# Nanobody contacts on a bacterial DUF72 domain-containing protein

The site on this bacterial DUF72 domain-containing protein posed a mixed chemical problem. Aromatic and aliphatic side chains lay beside charged residues and polar backbone, so a binder had to cover greasy surface without leaving buried polar groups unpaired. Structures and effects on binding alike came from computation, not from experiment.

Target sequence: MEINNSFYRLPSERALTTWRETAPPGFLFAVKASRFITHLKKLKDPERSLAPFLERIALLGDKLGPILFQLPPRWHFDAARLAAFLAALPAAHRYALELRDRSWINDRALDLLSAHGAAFCIYELAGYLTPQEVTADFVYIRLHGPCGPYQGRYDDRTLTAWAEAMAAWSRQGREVFCYFDNDEAGFAAHNAWQLQDMLLQG

Starting nanobody: EVQLVESGGGLVQPGRSLTLSCAASGFSVSFFVMGWYRQAPGKQRELVAAIYGGSTYYADSVKGRFTISRDNAKNSIYLQMNSLRPEDTALYYCAAGSMSVILRYWGQGTQVTVSS

Backbone model:
Amino acid sequence: MEINNSFYRLPSERALTTWRETAPPGFLFAVKASRFITHLKKLKDPERSLAPFLERIALLGDKLGPILFQLPPRWHFDAARLAAFLAALPAAHRYALELRDRSWINDRALDLLSAHGAAFCIYELAGYLTPQEVTADFVYIRLHGPCGPYQGRYDDRTLTAWAEAMAAWSRQGREVFCYFDNDEAGFAAHNAWQLQDMLLQG
Amino acid sequence: EVQLVESGGGLVQPGRSLTLSCAASGFSVSFFVMGWYRQAPGKQRELVAAIYGGSTYYADSVKGRFTISRDNAKNSIYLQMNSLRPEDTALYYCAAGSMSVILRYWGQGTQVTVSS
């Protein structure tokens, strides 16, 4: 499960403790970082902005999965800012970055992510598919809809191609995280279930 | 221990209604893609309905007749089946699935028979 409401409001200690206690063994929560870190601060002052967030979500314990930093669109690539932010990340967690401005999708950004073991988030949004670059010992995928933002159904051919890619990464020893948010007409629920069925068969 | 327990199946006449229930234990239904499958004799198991967050899905054969719902306080999902047809006759399964770690849990199933 990817926790997304954490973008707007830090979850309470009681909620996180309850989630940890009511999730089965082996279950992982991916957590989207606060918009304060990514959109307001634009990764500035990472020691101050990260500490309250990371301390709180650590209550998930062994069920804490990757932490997703979604960067805003219309923010031009800043290599020094990215380097300083990655250097400030505690080693104890897995981190993924979703780069929503195309200027950030370049070899220098990918090299910085790789040097820190942070995942380049692979995503599809409104007909744009990112490069399928692997920068960490895990892969993080977000599928926002093939037709428009958060719209449309992924067809069987497309889901089969994703299942084959995910199976190949798994055989290389990489954990794979894939989340759908194409919520129109229940497509997210259906597509997530279809993809899981393909992976269990293969 | 994770369990999914279905109930509410039975024999009903065409055009009548049934409500299926699925009680989950060992995990919260809100963390999973929850779904109802059915399997008629000699047929493959098919997804009937699913719920994930605020999103619901229905197979074309049941749209407008069936409604999936979730009650987090009871840790349960439901399938309201209206205007039942003989072709809805099947063993109905509750299922839970996760994409972050490939986890799939199944109930034992509850029989629905639609016959005159």

Residues were numbered sequentially along each chain, not by an antibody scheme. Each round mutated the reference, meaning the best nanobody so far. Mutations came in pairs, so individual effects could only be inferred.

## CDR2, CDR3 and the helix around target Trp193

Round 1 scored Ala50 to Lys with Arg104 to Lys, and the predicted verdict was a large loss. Arg104 had lain against target Trp193 and Leu200, hydrogen-bonded to Gln196 and formed a salt bridge with Asp197, while Ala50 had grazed target Ala189. The variant could not be placed reliably. Lysine kept the charge at 104 but may have missed arginine's broad hydrogen-bonding group, or been too long at 50.

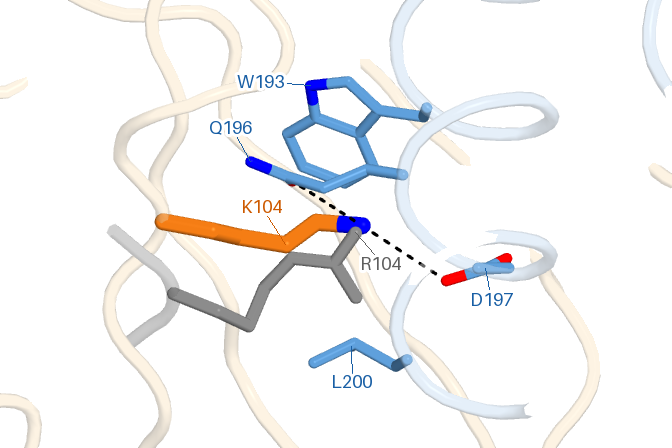
Arg104 to Lys near target Trp193, Gln196, Asp197 and Leu200, with the old side chain gray, the new one orange and target residues blue. Only one of the repeated predictions is pictured each time, with dashes for its possible hydrogen bonds; only those that persist from model to model count as bonds in the text.

In round 2, the predicted affinity of the Ala50 to Tyr, Gly97 to Phe variant came out behind the reference. Both small residues had only skimmed the target helix, Ala50 at Ala189 and Gly97 at Trp193 and Gln196. No dependable arrangement emerged, though two added rings could have crowded this surface.

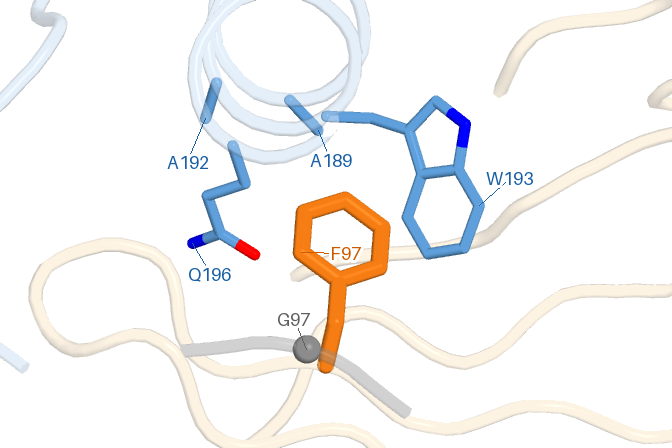
Gly97 to Phe beside target Ala189, Ala192, Trp193 and Gln196.

Following Ser55 to Val and Ser98 to Asp in round 3, the modelled complex was less stable. Ser98 had rested on target Phe27 and made a backbone hydrogen bond to Gln196, while Ser55 had brushed the target loop around Gly186. The new contacts were uncertain, but a carboxylate beside an aromatic ring was a plausible cost.

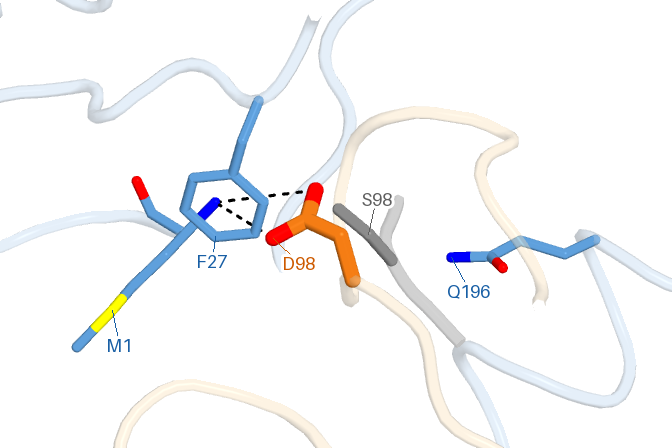
Ser98 to Asp with target Met1, Phe27 and Gln196.

Carrying Tyr57 to Arg and Tyr105 to Asp, the computed complex of round 4 appeared much less stable than the reference. Tyr57 had leaned on target His190, and Tyr105 had just reached target Pro24. Trading both rings for charges may have removed useful cover, although no trustworthy structure showed this.

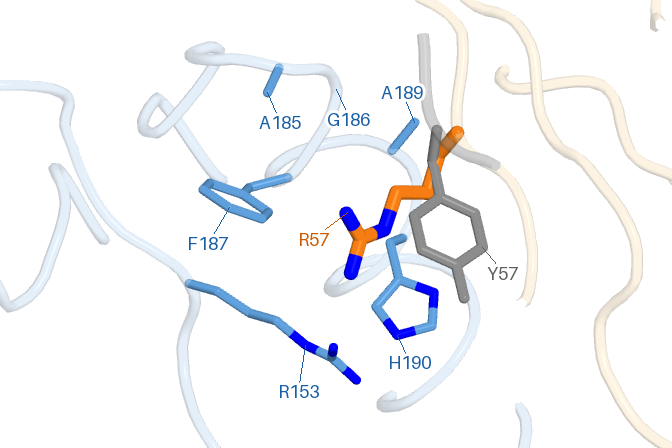
Tyr57 to Arg near target Arg153, Gly186, Phe187 and His190.

## CDR1, CDR3 and the target's strands

Round 5 scored Ser28 to Arg with Gly97 to Thr, for a predicted loss. Ser28 had shared a backbone hydrogen bond with target Thr22, and Gly97 had made little contact. Arginine could in principle keep that bond, and with the variant's placement unresolved, the contacts did not explain the result.

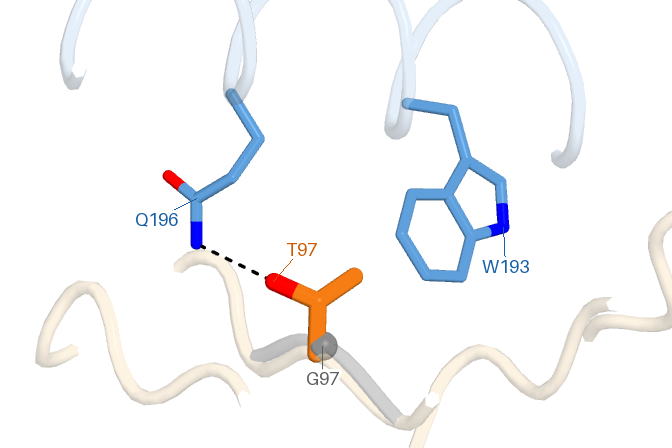
Gly97 to Thr beside target Trp193 and Gln196.

In round 6, the predicted affinity of the Phe31 to Leu, Ser100 to Gly variant came out far ahead, and it replaced the starting design as the reference. Leu31 kept phenylalanine's contacts with target Met1, Ala23, Phe27 and Phe29 but gave up Trp19 and Thr22. Ser100 had hydrogen-bonded to the backbone of target Met1 and Leu28 and touched Tyr179, whereas Gly100 bonded backbone to backbone with target Cys178.

Nearby, binder Met99 gained a backbone bond with target Met1, Val101 met target Phe177, and Ile102 met target Gln196. Glycine's small size and flexibility may have let CDR3 settle against the strands, though Leu31 could also have contributed.

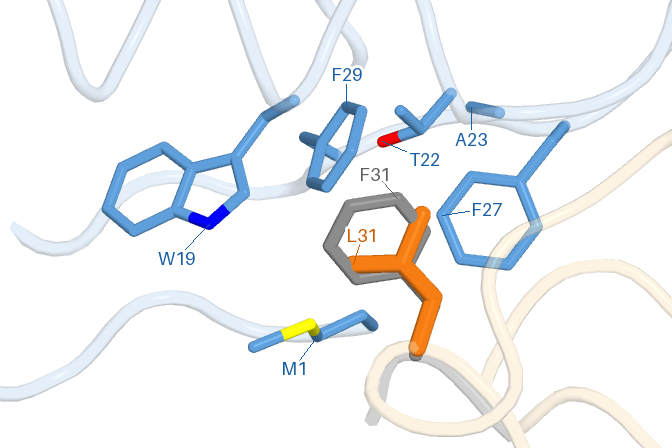
Phe31 to Leu among target Met1, Trp19, Thr22, Ala23, Phe27 and Phe29.

Following Met99 to Ser and Arg104 to Ala in round 7, the complex was predicted to be far less stable. Met99 had nestled against target Tyr179, Phe180 and Ala192, and Arg104 had supplied both packing and the salt bridge to target Asp197. The variant found no convincing fit, and such short replacements were unlikely to reach those partners.

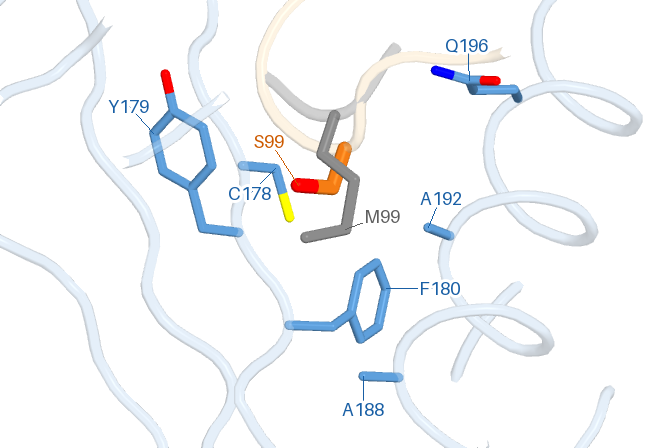
Met99 to Ser near target Cys178, Tyr179, Phe180 and Ala192.

Carrying Gly97 to Leu and Val101 to Ile, the modelled complex of round 8 appeared more stable than the reference, and both mutations were carried forward. Leu97 packed against target Ala192, Trp193 and Gln196, where glycine had offered almost nothing. Ile101 kept valine's contact with target Phe177, lost Leu28 and added a backbone hydrogen bond to Gln196.

In the framework, Leu47 reached target His190 and Trp106 reached target Trp193. Meanwhile, target Gln196 lost its packing with binder Ile102 and its hydrogen bond with Arg104. Fuller nonpolar cover of the helix probably outweighed these losses.

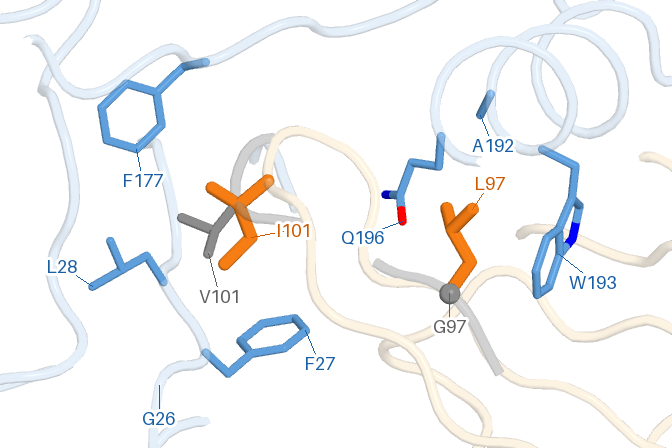
Val101 to Ile and Gly97 to Leu with target Leu28, Phe177, Ala192, Trp193 and Gln196.

## The loop around target Pro24 and the middle of CDR3

Round 9 scored Gly26 to Met with Phe32 to Tyr, and the computed verdict was a large loss. Phe32 had sat against target Pro24 and Phe27, with Gly26 at the fringe of Pro24. The new geometry was undetermined. A hydroxyl may have suited this nonpolar patch poorly, or CDR1 may have needed glycine's backbone freedom.

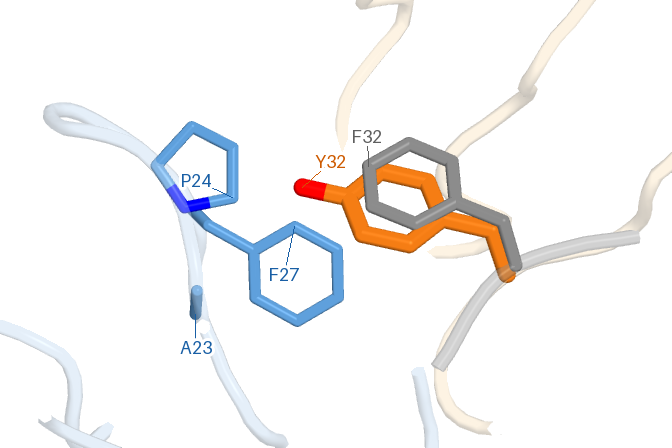
Phe32 to Tyr beside target Ala23, Pro24 and Phe27.

In round 10, the expected affinity of the Leu97 to Val, Gly100 to Phe variant fell far behind the reference. The shorter Val97 kept target Trp193 and Gln196 but no longer reached Ala192. Phe100 retained the backbone bond with target Cys178 and added packing against Met1, Ala30, Tyr140, Phe177 and Tyr179.

However, binder Met99 lost its bond to target Met1, Ser98 left target Phe27, and Trp106 left target Trp193. The ring may have won its own contacts by displacing its neighbours.

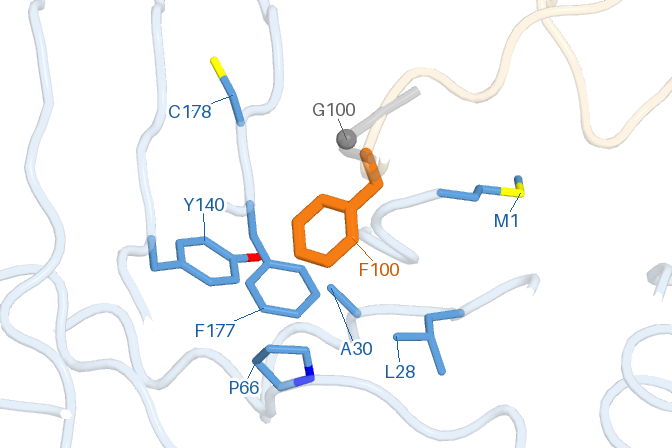
Gly100 to Phe among target Met1, Ala30, Tyr140, Phe177 and Cys178.

Following Ser28 to Pro and Ser98 to Gly in round 11, the modelled complex was much less stable. The serines had made backbone hydrogen bonds to target Thr22 and Gln196 respectively, and their replacements could not be located with confidence. Proline, which has no amide hydrogen, may have disturbed the first bond, while glycine may have weakened the packing of position 98 against target Phe27.

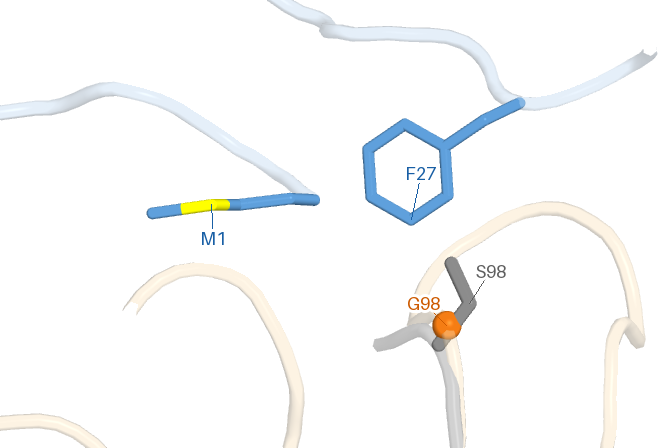
Ser98 to Gly near target Met1 and Phe27.

Carrying Phe27 to Leu and Tyr57 to Ile in the binder, the computed complex of round 12 appeared far less stable than the reference. Leu27 still met target Pro24, which binder Val2 now also touched, and Ile57 still met target Gly186 and His190. Binder Thr56, though, lost its backbone bond with target Gly186. That bond or the flat rings may have mattered, but the contacts only partly explained so large a drop.

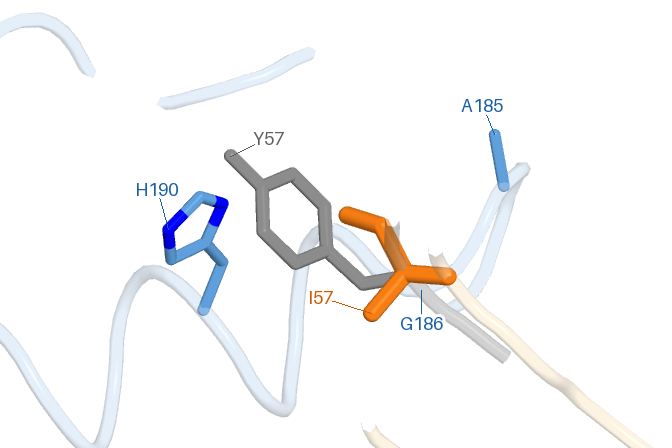
Tyr57 to Ile beside target Ala185, Gly186 and His190.

Round 13 scored Gly26 to Ser with Leu31 to Asp, for a large predicted loss. Leu31 had occupied a nonpolar patch formed by target Ala23, Phe27 and Phe29, where burying a charge would be expensive. No reliable structure resulted, and losing Gly26 near target Pro24, as in round 9, was another possible cause.

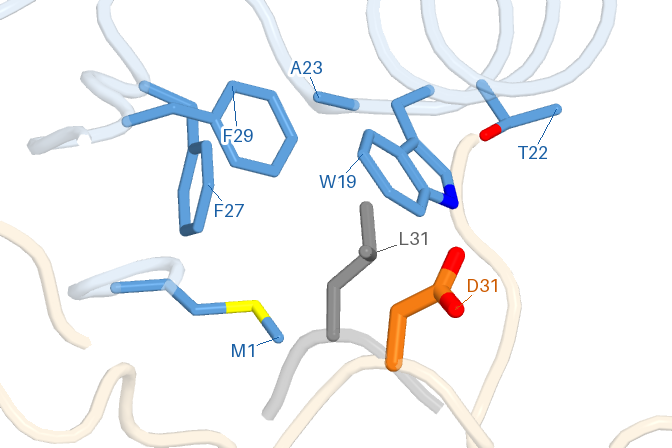
Leu31 to Asp among target Met1, Trp19, Ala23, Phe27 and Phe29.

## The target helix from Ala189 to Leu200

In round 14, the predicted affinity of the Leu97 to Tyr, Arg104 to Tyr variant came out far behind the reference. Tyr97 kept target Trp193 and Gln196 but lost Ala192. Tyr104 held only target Leu200, giving up Trp193 and the Asp197 salt bridge.

Binder Arg45 paired with Asp197 instead, and Tyr57 gained a hydrogen bond to target His190. These gains apparently fell short, as Ser55 and Ile101 also lost their bonds to target Asp183 and Gln196, and Trp106 left target Trp193.

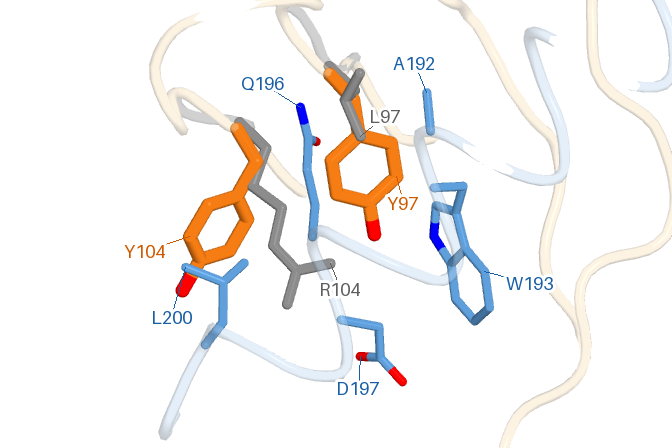
Leu97 to Tyr and Arg104 to Tyr along target Ala192, Trp193, Gln196, Asp197 and Leu200.

Following Val33 to Ile and Leu103 to Val in round 15, the complex was predicted to be less stable. Ile33 touched target Ala189 and Trp193 just as valine had, but Val103 scarcely reached target Phe27, on which leucine had rested. Binder Ser98 and Ile101 lost their backbone bonds to target Gln196. Ile101 picked up target Glu175, and Ile102 exchanged target Leu199 for Gln196. The shorter side chain at 103 may have let CDR3 shift.

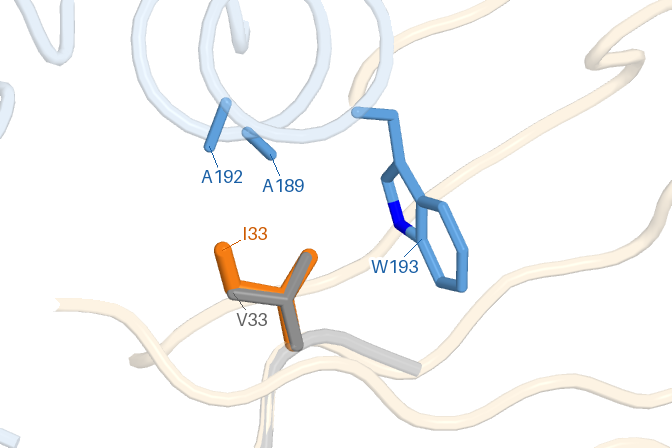
Val33 to Ile beside target Ala189, Ala192 and Trp193.

## The whole interface

The best design came from round 8 and was predicted to bind far better than the start. It carried Phe31 to Leu, Gly97 to Leu, Ser100 to Gly and Val101 to Ile.

Final nanobody: EVQLVESGGGLVQPGRSLTLSCAASGFSVSLFVMGWYRQAPGKQRELVAAIYGGSTYYADSVKGRFTISRDNAKNSIYLQMNSLRPEDTALYYCAALSMGIILRYWGQGTQVTVSS

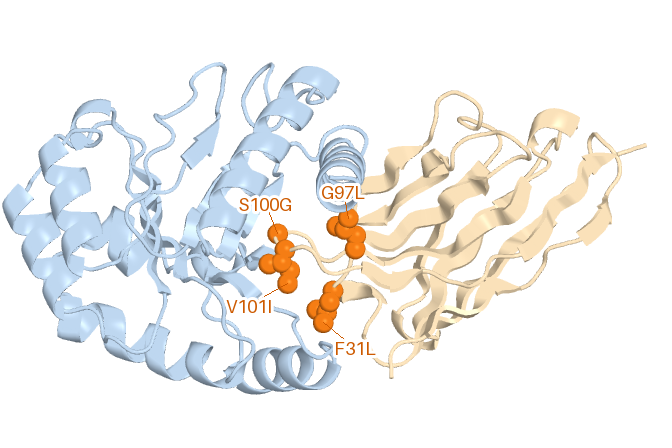
The final complex, with the target pale blue, the binder pale orange and side chains differing from the start as orange spheres.

The predictions favored a binder that surrounded target Trp193 with Val33, Tyr37, Leu47, Ala95, Leu97 and Trp106, while Arg104 added packing and a salt bridge to target Asp197. Along the strands, they favored a long nonpolar side chain at 99, glycine at 100 and a branched aliphatic at 101, with backbone bonds to target Met1, Cys178 and Gln196. Leucines at 31 and 103, phenylalanines at 27 and 32, and serine at 98 covered the patch around target Pro24 and Phe27. Backbone bonds from Ser28 and Thr56, and the ring of Tyr57, supported the edges.

Within the limits of paired mutations, the predictions argued against charges at binder positions 31, 50, 57 and 98, rings at 97 and 100, shorter side chains at 99 and 103, and replacing Gly26 or Arg104. They favored extra packing where it left the backbone hydrogen bonds intact.